Side-chain swaps in a nanobody against a PPC domain protein

The target, a PPC domain-containing protein from Methanomicrobia: MSSVFSLSPGRHLLWSPDHGSEIVASIIDLAERLEVRCGTVAAIGALTEATLGFYDQEAHEYRTIEIERPMEIAGLLGNISIRDGRPFLHAHATLADSKGDVMGGHLTRGMVFAAEVHLQELLGTPPVRVHDPNTDLFLWRSGD

The starting binder, a 112-residue nanobody: EVQLVESGGGLVQAGGSLRLSCVASGIGASTDNMAWYRQPPGNERDWVATIFGDKIRYADSVKGRFTVSRDNAKNTLYLQMNSLEPEDTATYYCWDFDNQIWGQGTLVTVSS

Predicted starting complex, target first:
């Protein structure tokens, strides 16, 4: 059984990344400036382009979908934890286009048209991501 | 751990050129999915250019003047900046999408 991380609520940070910014870099930039080491992230809004990933569980590689058209962020859900001593955002997004077609996956990059982000900080010993040889993903270290 | 180190900044007159470098080092370092950003004095970081796989994209303000390239054997990302304007004055950072890290930045000052 993986470790359970018992954490306390910290700050609630609510903001709008600038038009034209990249949403993942914007969230990480804020987390670094405010020294957020762990938290949950939610966002809604619109992107002008995005990169979604799908992890090929047999090949242990991401396949990516490049989206070069306007998309609604129907949902962005993620968490911040520590990787290599720095905050790292693991986020997935559900995106809808002008026809109402929906796609989703691991969010690597999203160029902001307008977005509203909520970061709920969690206080305590943060989870730390380390390479897992079974999946070749960077997963939270098991508690010892 | 992965580290990014920018270099090549400096003082240049308007109309001039500079070439910036971003060297990625450490286990897991690559230049596959990178971006250049800049932070004008007193402002937030602005996106400049992205190289994502084989696709390169530029902000409208730098199209035709800036060129991104990379040398994967050296894990180095480049930004060639031509026809520089005073509005290009900023600290320039590289960003690694996969590792979600910034470099330390290199200052570019364009005098009129």
């Amino acid at each position: 059984m993986s470790s359970v991380f018992s954490l306390s609520p910290g700050r609630h940070l609510l903001w709008s990344p600038d038009h034209g910014s990249e949403i993942v870099a914007s969230i990480i930039d804020l987390a670094e400036r405010l020294e957020v080491r762990c938290g949950t992230v939610a966002a809604i809004g619109a992107l002008t382009e995005a990169t979604l990933g799908f992890y090929d569980q047999e090949a242990h590689e991401y396949r990516t979908i490049e989206i070069e058209r306007p998309m609604e962020i129907a949902g962005l859900l993620g968490n911040i934890s520590i990787r290599d001593g720095r905050p790292f955002l693991h986020a997935h997004a559900t995106l809808a286009d002008s026809k109402g077609d929906v796609m989703g996956g691991h969010l690597t990059r999203g160029m902001v048209f307008a977005a509203e982000v909520h970061l709920q900080e969690l206080l305590g010993t943060p989870p730390v991501r380390v390479h897992d040889p079974n999946t070749d993903l960077f997963l939270w270290r098991s508690g010892d | 751990e992965v580290q990014l180190v920018e270099s090549g900044g400096g003082l240049v007159q308007a109309g001039g050129s500079l070439r910036l470098s971003c060297v990625a080092s450490g286990i897991g370092a690559s230049t596959d999915n990178m971006a250049w950003y800049r932070q004008p004095p007193g402002n937030e970081r602005d996106w400049v250019a992205t190289i994502f796989g084989d696709k390169i994209r530029y902000a409208d303000s730098v199209k035709g003047r800036f060129t991104v390239s990379r040398d994967n054997a050296k894990n180095t990302l480049y930004l060639q900046m031509n026809s520089l304007e005073p509005e290009d004055t900023a600290t320039y950072y590289c960003w690694d999408f996969d590792n979600q890290i910034w470099g330390q930045g290199t200052l570019v000052t364009v005098s009129s």

The site combines a helical patch (V24, A25, I28, D29) with strand residues that are hydrophobic (F88, L89), acidic (E49, E66) or basic (R83, R86, R109). The nanobody meets it through CDR2, CDR3 and some framework residues. Numbering is sequential along each chain, without an antibody scheme.

Every structure and binding outcome here is computed, not measured. Each candidate is made from, and compared with, the best design so far, called the parent.

1. With K55N in CDR2 and D98S in CDR3, predicted binding is essentially unchanged. The neutral asparagine gives up the lysine's salt bridge to target E68 and only grazes E66, while position 98 remains marginal. The bridge appears dispensable. The parent is kept.

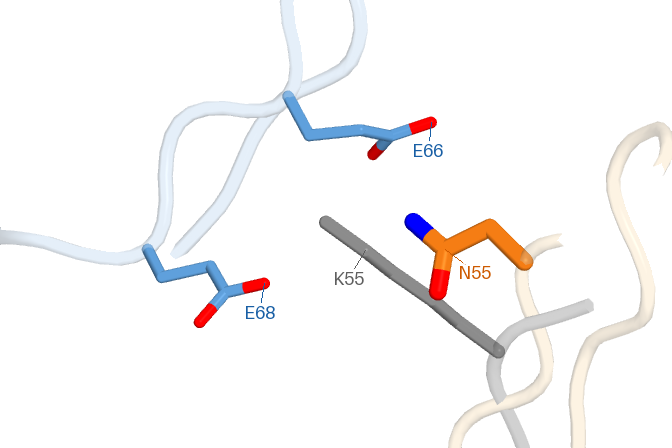
K55N beside target E66 and E68, with the old side chain gray, the new one orange and target residues blue, as in all close-ups. In every panel, a dashed line is a polar contact in that particular model; some don't hold up in repeat predictions, and the text doesn't count them.

2. Q100N in CDR3 sends computed binding sharply down. The parent's glutamine lies against target V24, I28, F88 and L89 and hydrogen-bonds to the L89 backbone. The candidate yields no reliable model of the complex and is dropped. Asparagine has the same amide on a chain one carbon shorter, so reach probably matters here.

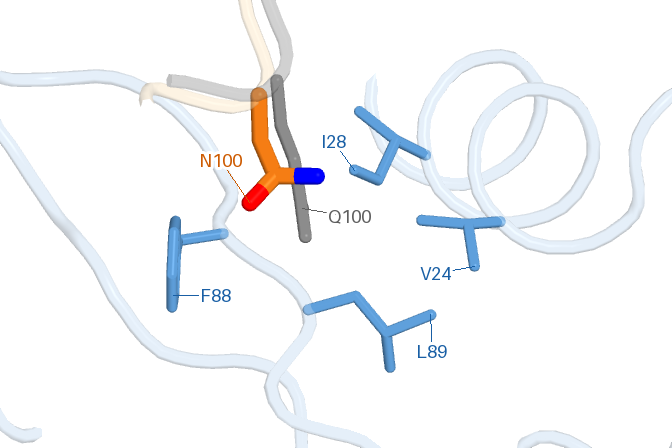
Q100N with target V24, I28, F88 and L89.

3. F52W in CDR2 and D98L in CDR3 leave predicted binding about the same. Binder F52 rests against target T51, E66 and T108, whereas tryptophan contacts E66 and R109 and hydrogen-bonds to E66. L98 only brushes the target. The larger ring seems to trade one set of contacts for another, and the parent stays.

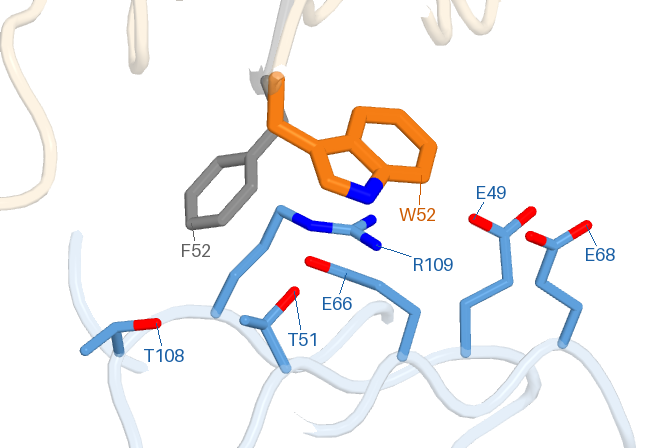
F52W with target E49, T51, E66, E68, T108 and R109.

4. The modelled interface deteriorates with R57P in CDR2 plus F97W and N99S in CDR3. Proline loses the arginine's salt bridge to target E49, and serine loses the asparagine's hydrogen bond to target R83. W97 keeps the contacts with target E22 and R109. Either loss, or proline's backbone constraint, could be responsible. No swap is retained.

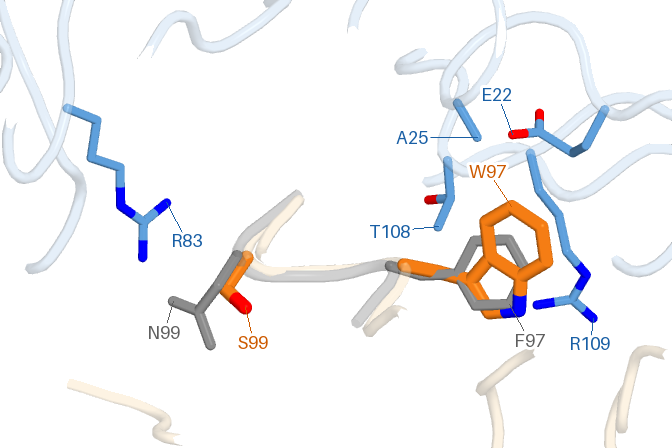
F97W and N99S with target E22, A25, R83, T108 and R109.

5. A candidate with F52A and R57W, both in CDR2, is expected to be a weaker binder. Alanine gives up nearly all the contact the phenyl ring made. W57 lies against target E66 and E68 and hydrogen-bonds to E68, but the E49 salt bridge is gone. The new ring apparently cannot offset the losses, so the parent stands.

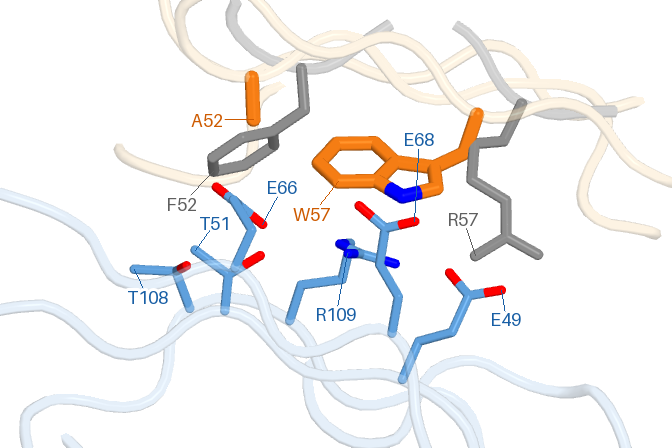
R57W and F52A with target E49, T51, E66, E68, T108 and R109.

6. Predicted binding is greatly reduced by F52G in CDR2 with Q100M in CDR3. No dependable pose emerges. Glycine removes the ring that covered target T51, and methionine, though similar to glutamine in length, lacks the amide that can bond to the target L89 backbone. Both are plausible causes, and both are discarded.

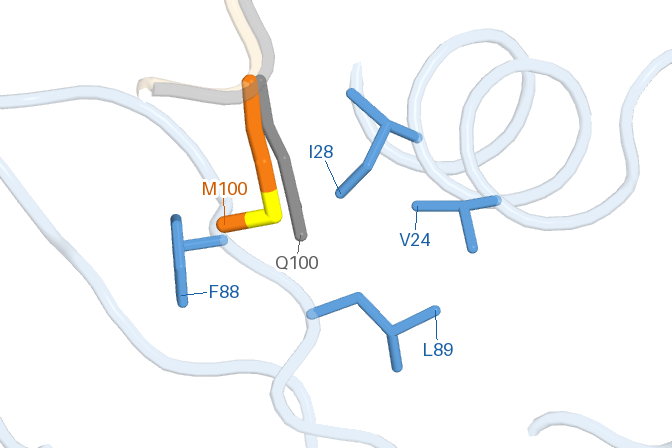
Q100M, laid onto the parent's pose, with target V24, I28, F88 and L89.

7. With K55A in CDR2 and N99Y and Q100I in CDR3, computed binding goes far down. The complex cannot be modelled with confidence. The swaps remove side chains that made polar links to target E68, R83 and L89. Since candidate 1 tolerates losing the E68 link, suspicion falls more on CDR3. The parent remains.

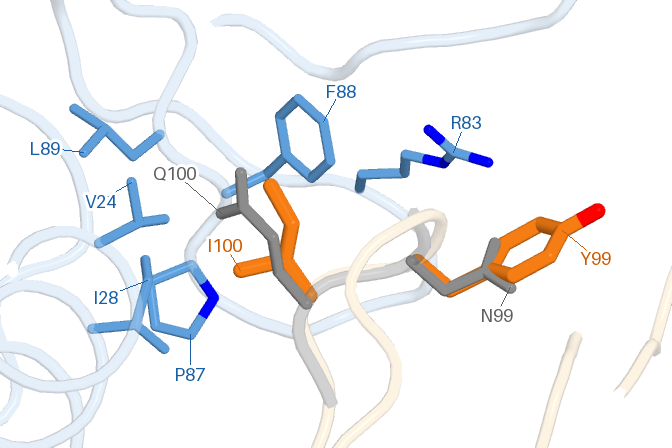
Q100I and N99Y, laid onto the parent's pose, with target V24, I28, R83, P87, F88 and L89.

8. D98W, N99W and Q100V, all in CDR3, give what is expected to be a much weaker binder. Its placement is uncertain. Two bulky rings replace small polar residues near target R83, and valine has neither glutamine's reach nor its amide. Crowding or loss of the L89 hydrogen bond could explain the result. The candidate is set aside.

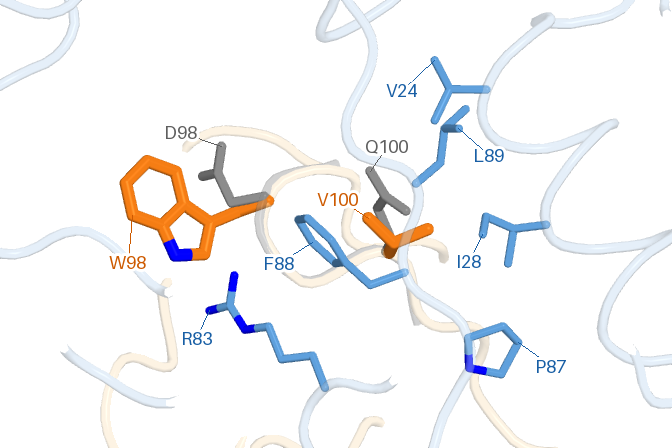
Q100V and D98W, laid onto the parent's pose, with target V24, I28, R83, P87, F88 and L89.

9. The modelled interface deteriorates severely with F52H in CDR2 and Q100K in CDR3. Again there is no trustworthy pose. Histidine makes the ring facing target T51 more polar, and lysine would bring a charge among target V24, I28, F88 and L89, which is probably costly. Neither swap is kept.

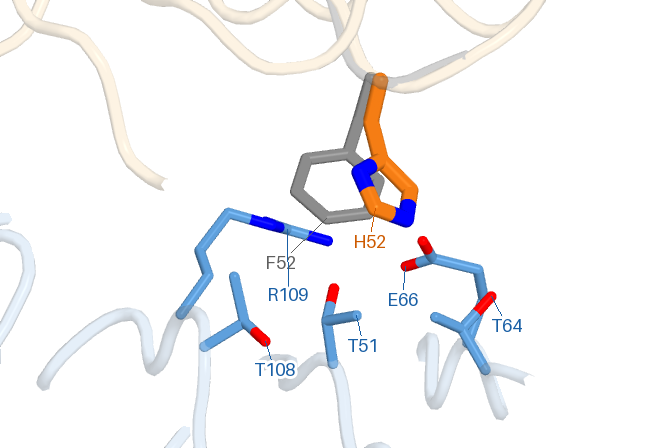
F52H, laid onto the parent's pose, with target T51, T64, E66, T108 and R109.

10. Combining R57L in CDR2 with Q100E and I101R in CDR3 greatly reduces predicted binding. The binder finds no convincing position. Glutamate has glutamine's shape but is charged and cannot donate a hydrogen bond. Leucine cannot form a salt bridge with target E49, and R101 would put a positive charge by target R86. Any of these may contribute, and the parent is retained.

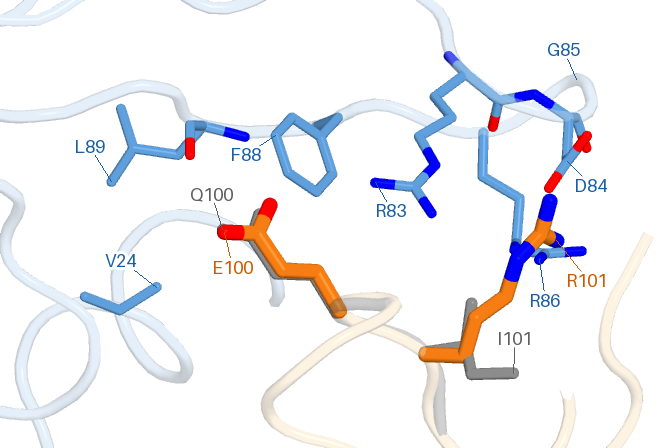
Q100E and I101R, laid onto the parent's pose, with target V24, R83, D84, G85, R86, F88 and L89.

11. With G28F in CDR1, predicted binding is improved. Glycine made no lasting contact, but the phenyl ring settles against H131 and F138 on the target's strands. Burying this additional aromatic surface is the likely benefit, although other contacts shift too: binder W102 leaves target A25 and hydrogen-bonds to D29. This candidate becomes the parent.

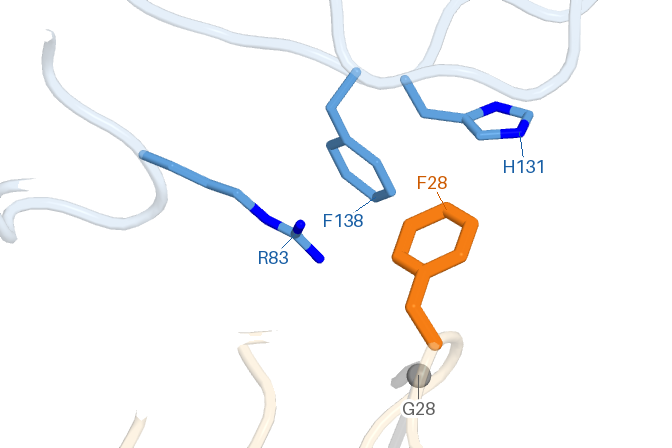
G28F with target R83, H131 and F138.

12. Computed binding goes down with F28I in CDR1 plus F52Y and R57Q in CDR2. Isoleucine keeps target F138 but loses H131, while Y52 adds a hydrogen bond to target T108. Q57 hydrogen-bonds to target E49, replacing an arginine that in this parent forms a salt bridge with E68. The new bonds seem not to repay the lost ring and charge. The parent stays.

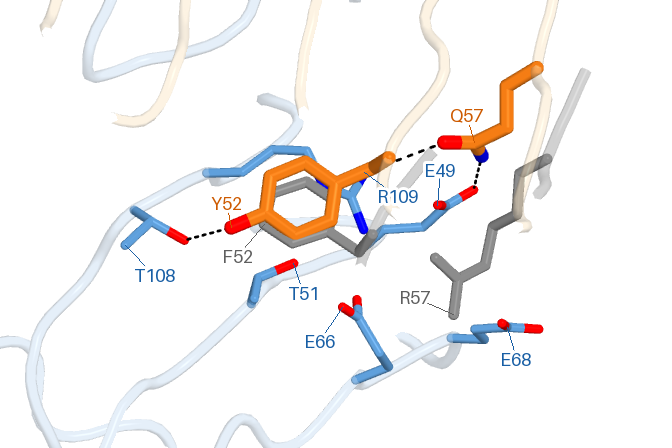
F52Y and R57Q with target E49, T51, E66, E68, T108 and R109.

13. N99M in CDR3 leaves predicted binding practically unchanged. Asparagine's hydrogen bond to target R83 gives way to methionine lying against the same residue. Arginine has a hydrocarbon stem as well as a charged tip, which may let it suit either partner. The swap is not adopted here.

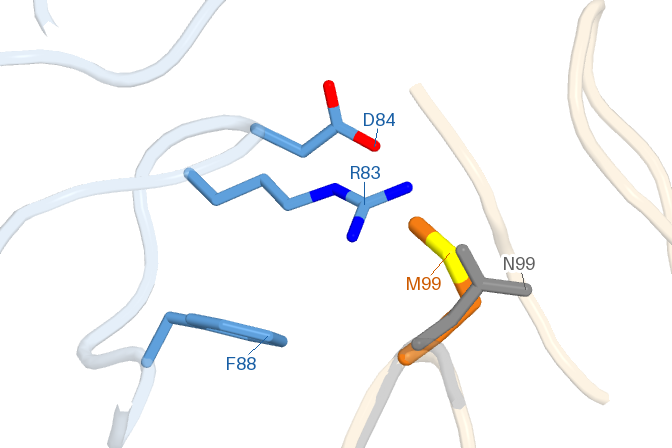
N99M with target R83, D84 and F88.

14. The modelled interface improves with T50F in CDR2 and F97Y in CDR3. Threonine hardly reached target R109, whereas F50 sits against it. Y97 keeps target T108 and R109 but lets go of E22. Aromatic faces pair well with arginine, so a second ring at R109 is a plausible reason, though neither swap is tested alone. Both pass into the new parent.

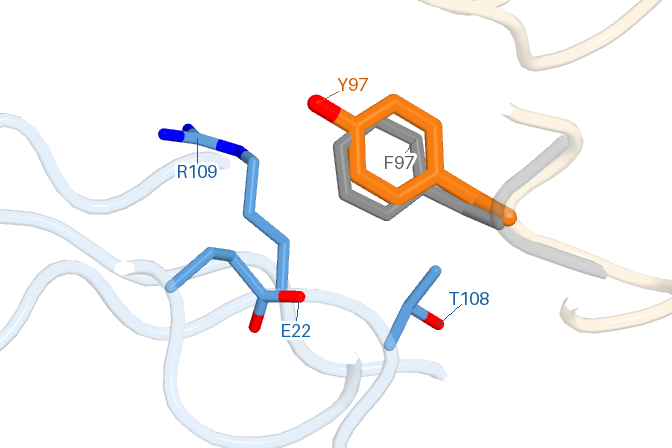
F97Y with target E22, T108 and R109.

15. With R57K in CDR2, computed binding holds about level. Lysine preserves the salt bridge that arginine now makes with target E49 and avoids its close approach to the like-charged target R109. Either positive side chain seems adequate, and the parent keeps R57.

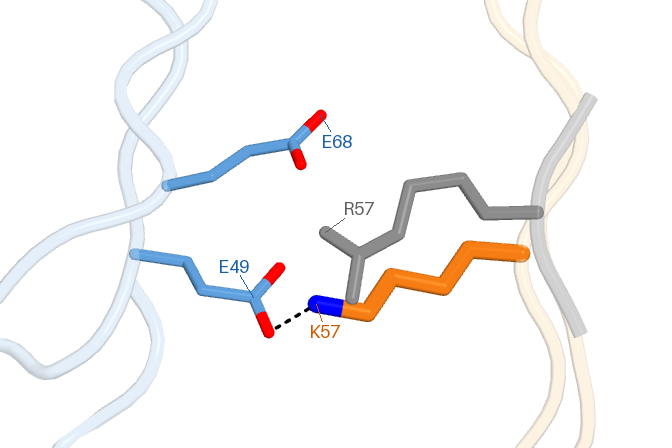
R57K with target E49 and E68.

16. A candidate with S30K in CDR1, F52L in CDR2 and N99M in CDR3 is expected to be a stronger binder. Position 30 makes no persistent contact before or after. L52 keeps target T51 but loses T108 and R109, and M99 again replaces a hydrogen bond to target R83 with packing. These contacts do not explain the gain. All three swaps are carried forward.

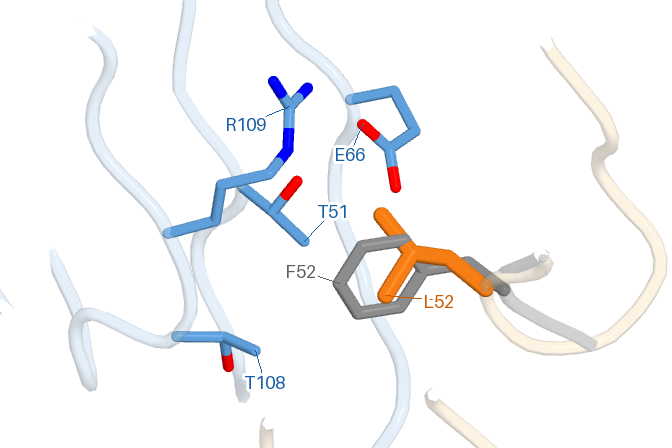
F52L with target T51, E66, T108 and R109.

Candidate 16 is the best design overall, carrying G28F, S30K, T50F, F52L, F97Y and N99M. Its interface is modelled with confidence, and its predicted binding is greatly improved over the start.

Its sequence is: EVQLVESGGGLVQAGGSLRLSCVASGIFAKTDNMAWYRQPPGNERDWVAFILGDKIRYADSVKGRFTVSRDNAKNTLYLQMNSLEPEDTATYYCWDYDMQIWGQGTLVTVSS

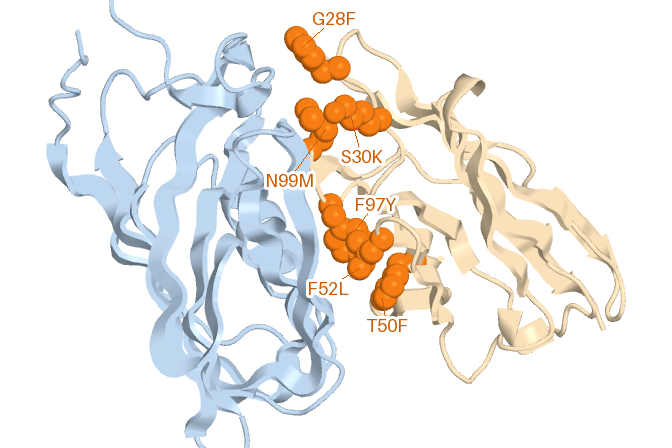
The final complex, with the target pale blue, the binder pale orange and the side chains that differ from the start as orange spheres.

For this target, the predictions favor above all a glutamine at binder position 100, long enough to reach the hydrophobic patch and able to hydrogen-bond to the target L89 backbone. They also favor phenylalanine at 28 against target H131 and F138, and aromatic rings at 50 and 97, as a pair, against target R109. Binder position 57 suits arginine or lysine near target E49, position 52 accepts a sizeable hydrophobic side chain, and position 99 takes asparagine or methionine beside target R83. Positions 55 and 98 appear more forgiving.

The main thing to avoid is replacing binder Q100, since every candidate that does so has far weaker predicted binding, even with asparagine alone. Removing the positive charge at 57 or shrinking 52 to alanine or glycine also looks unfavorable, though that evidence comes only from combined swaps.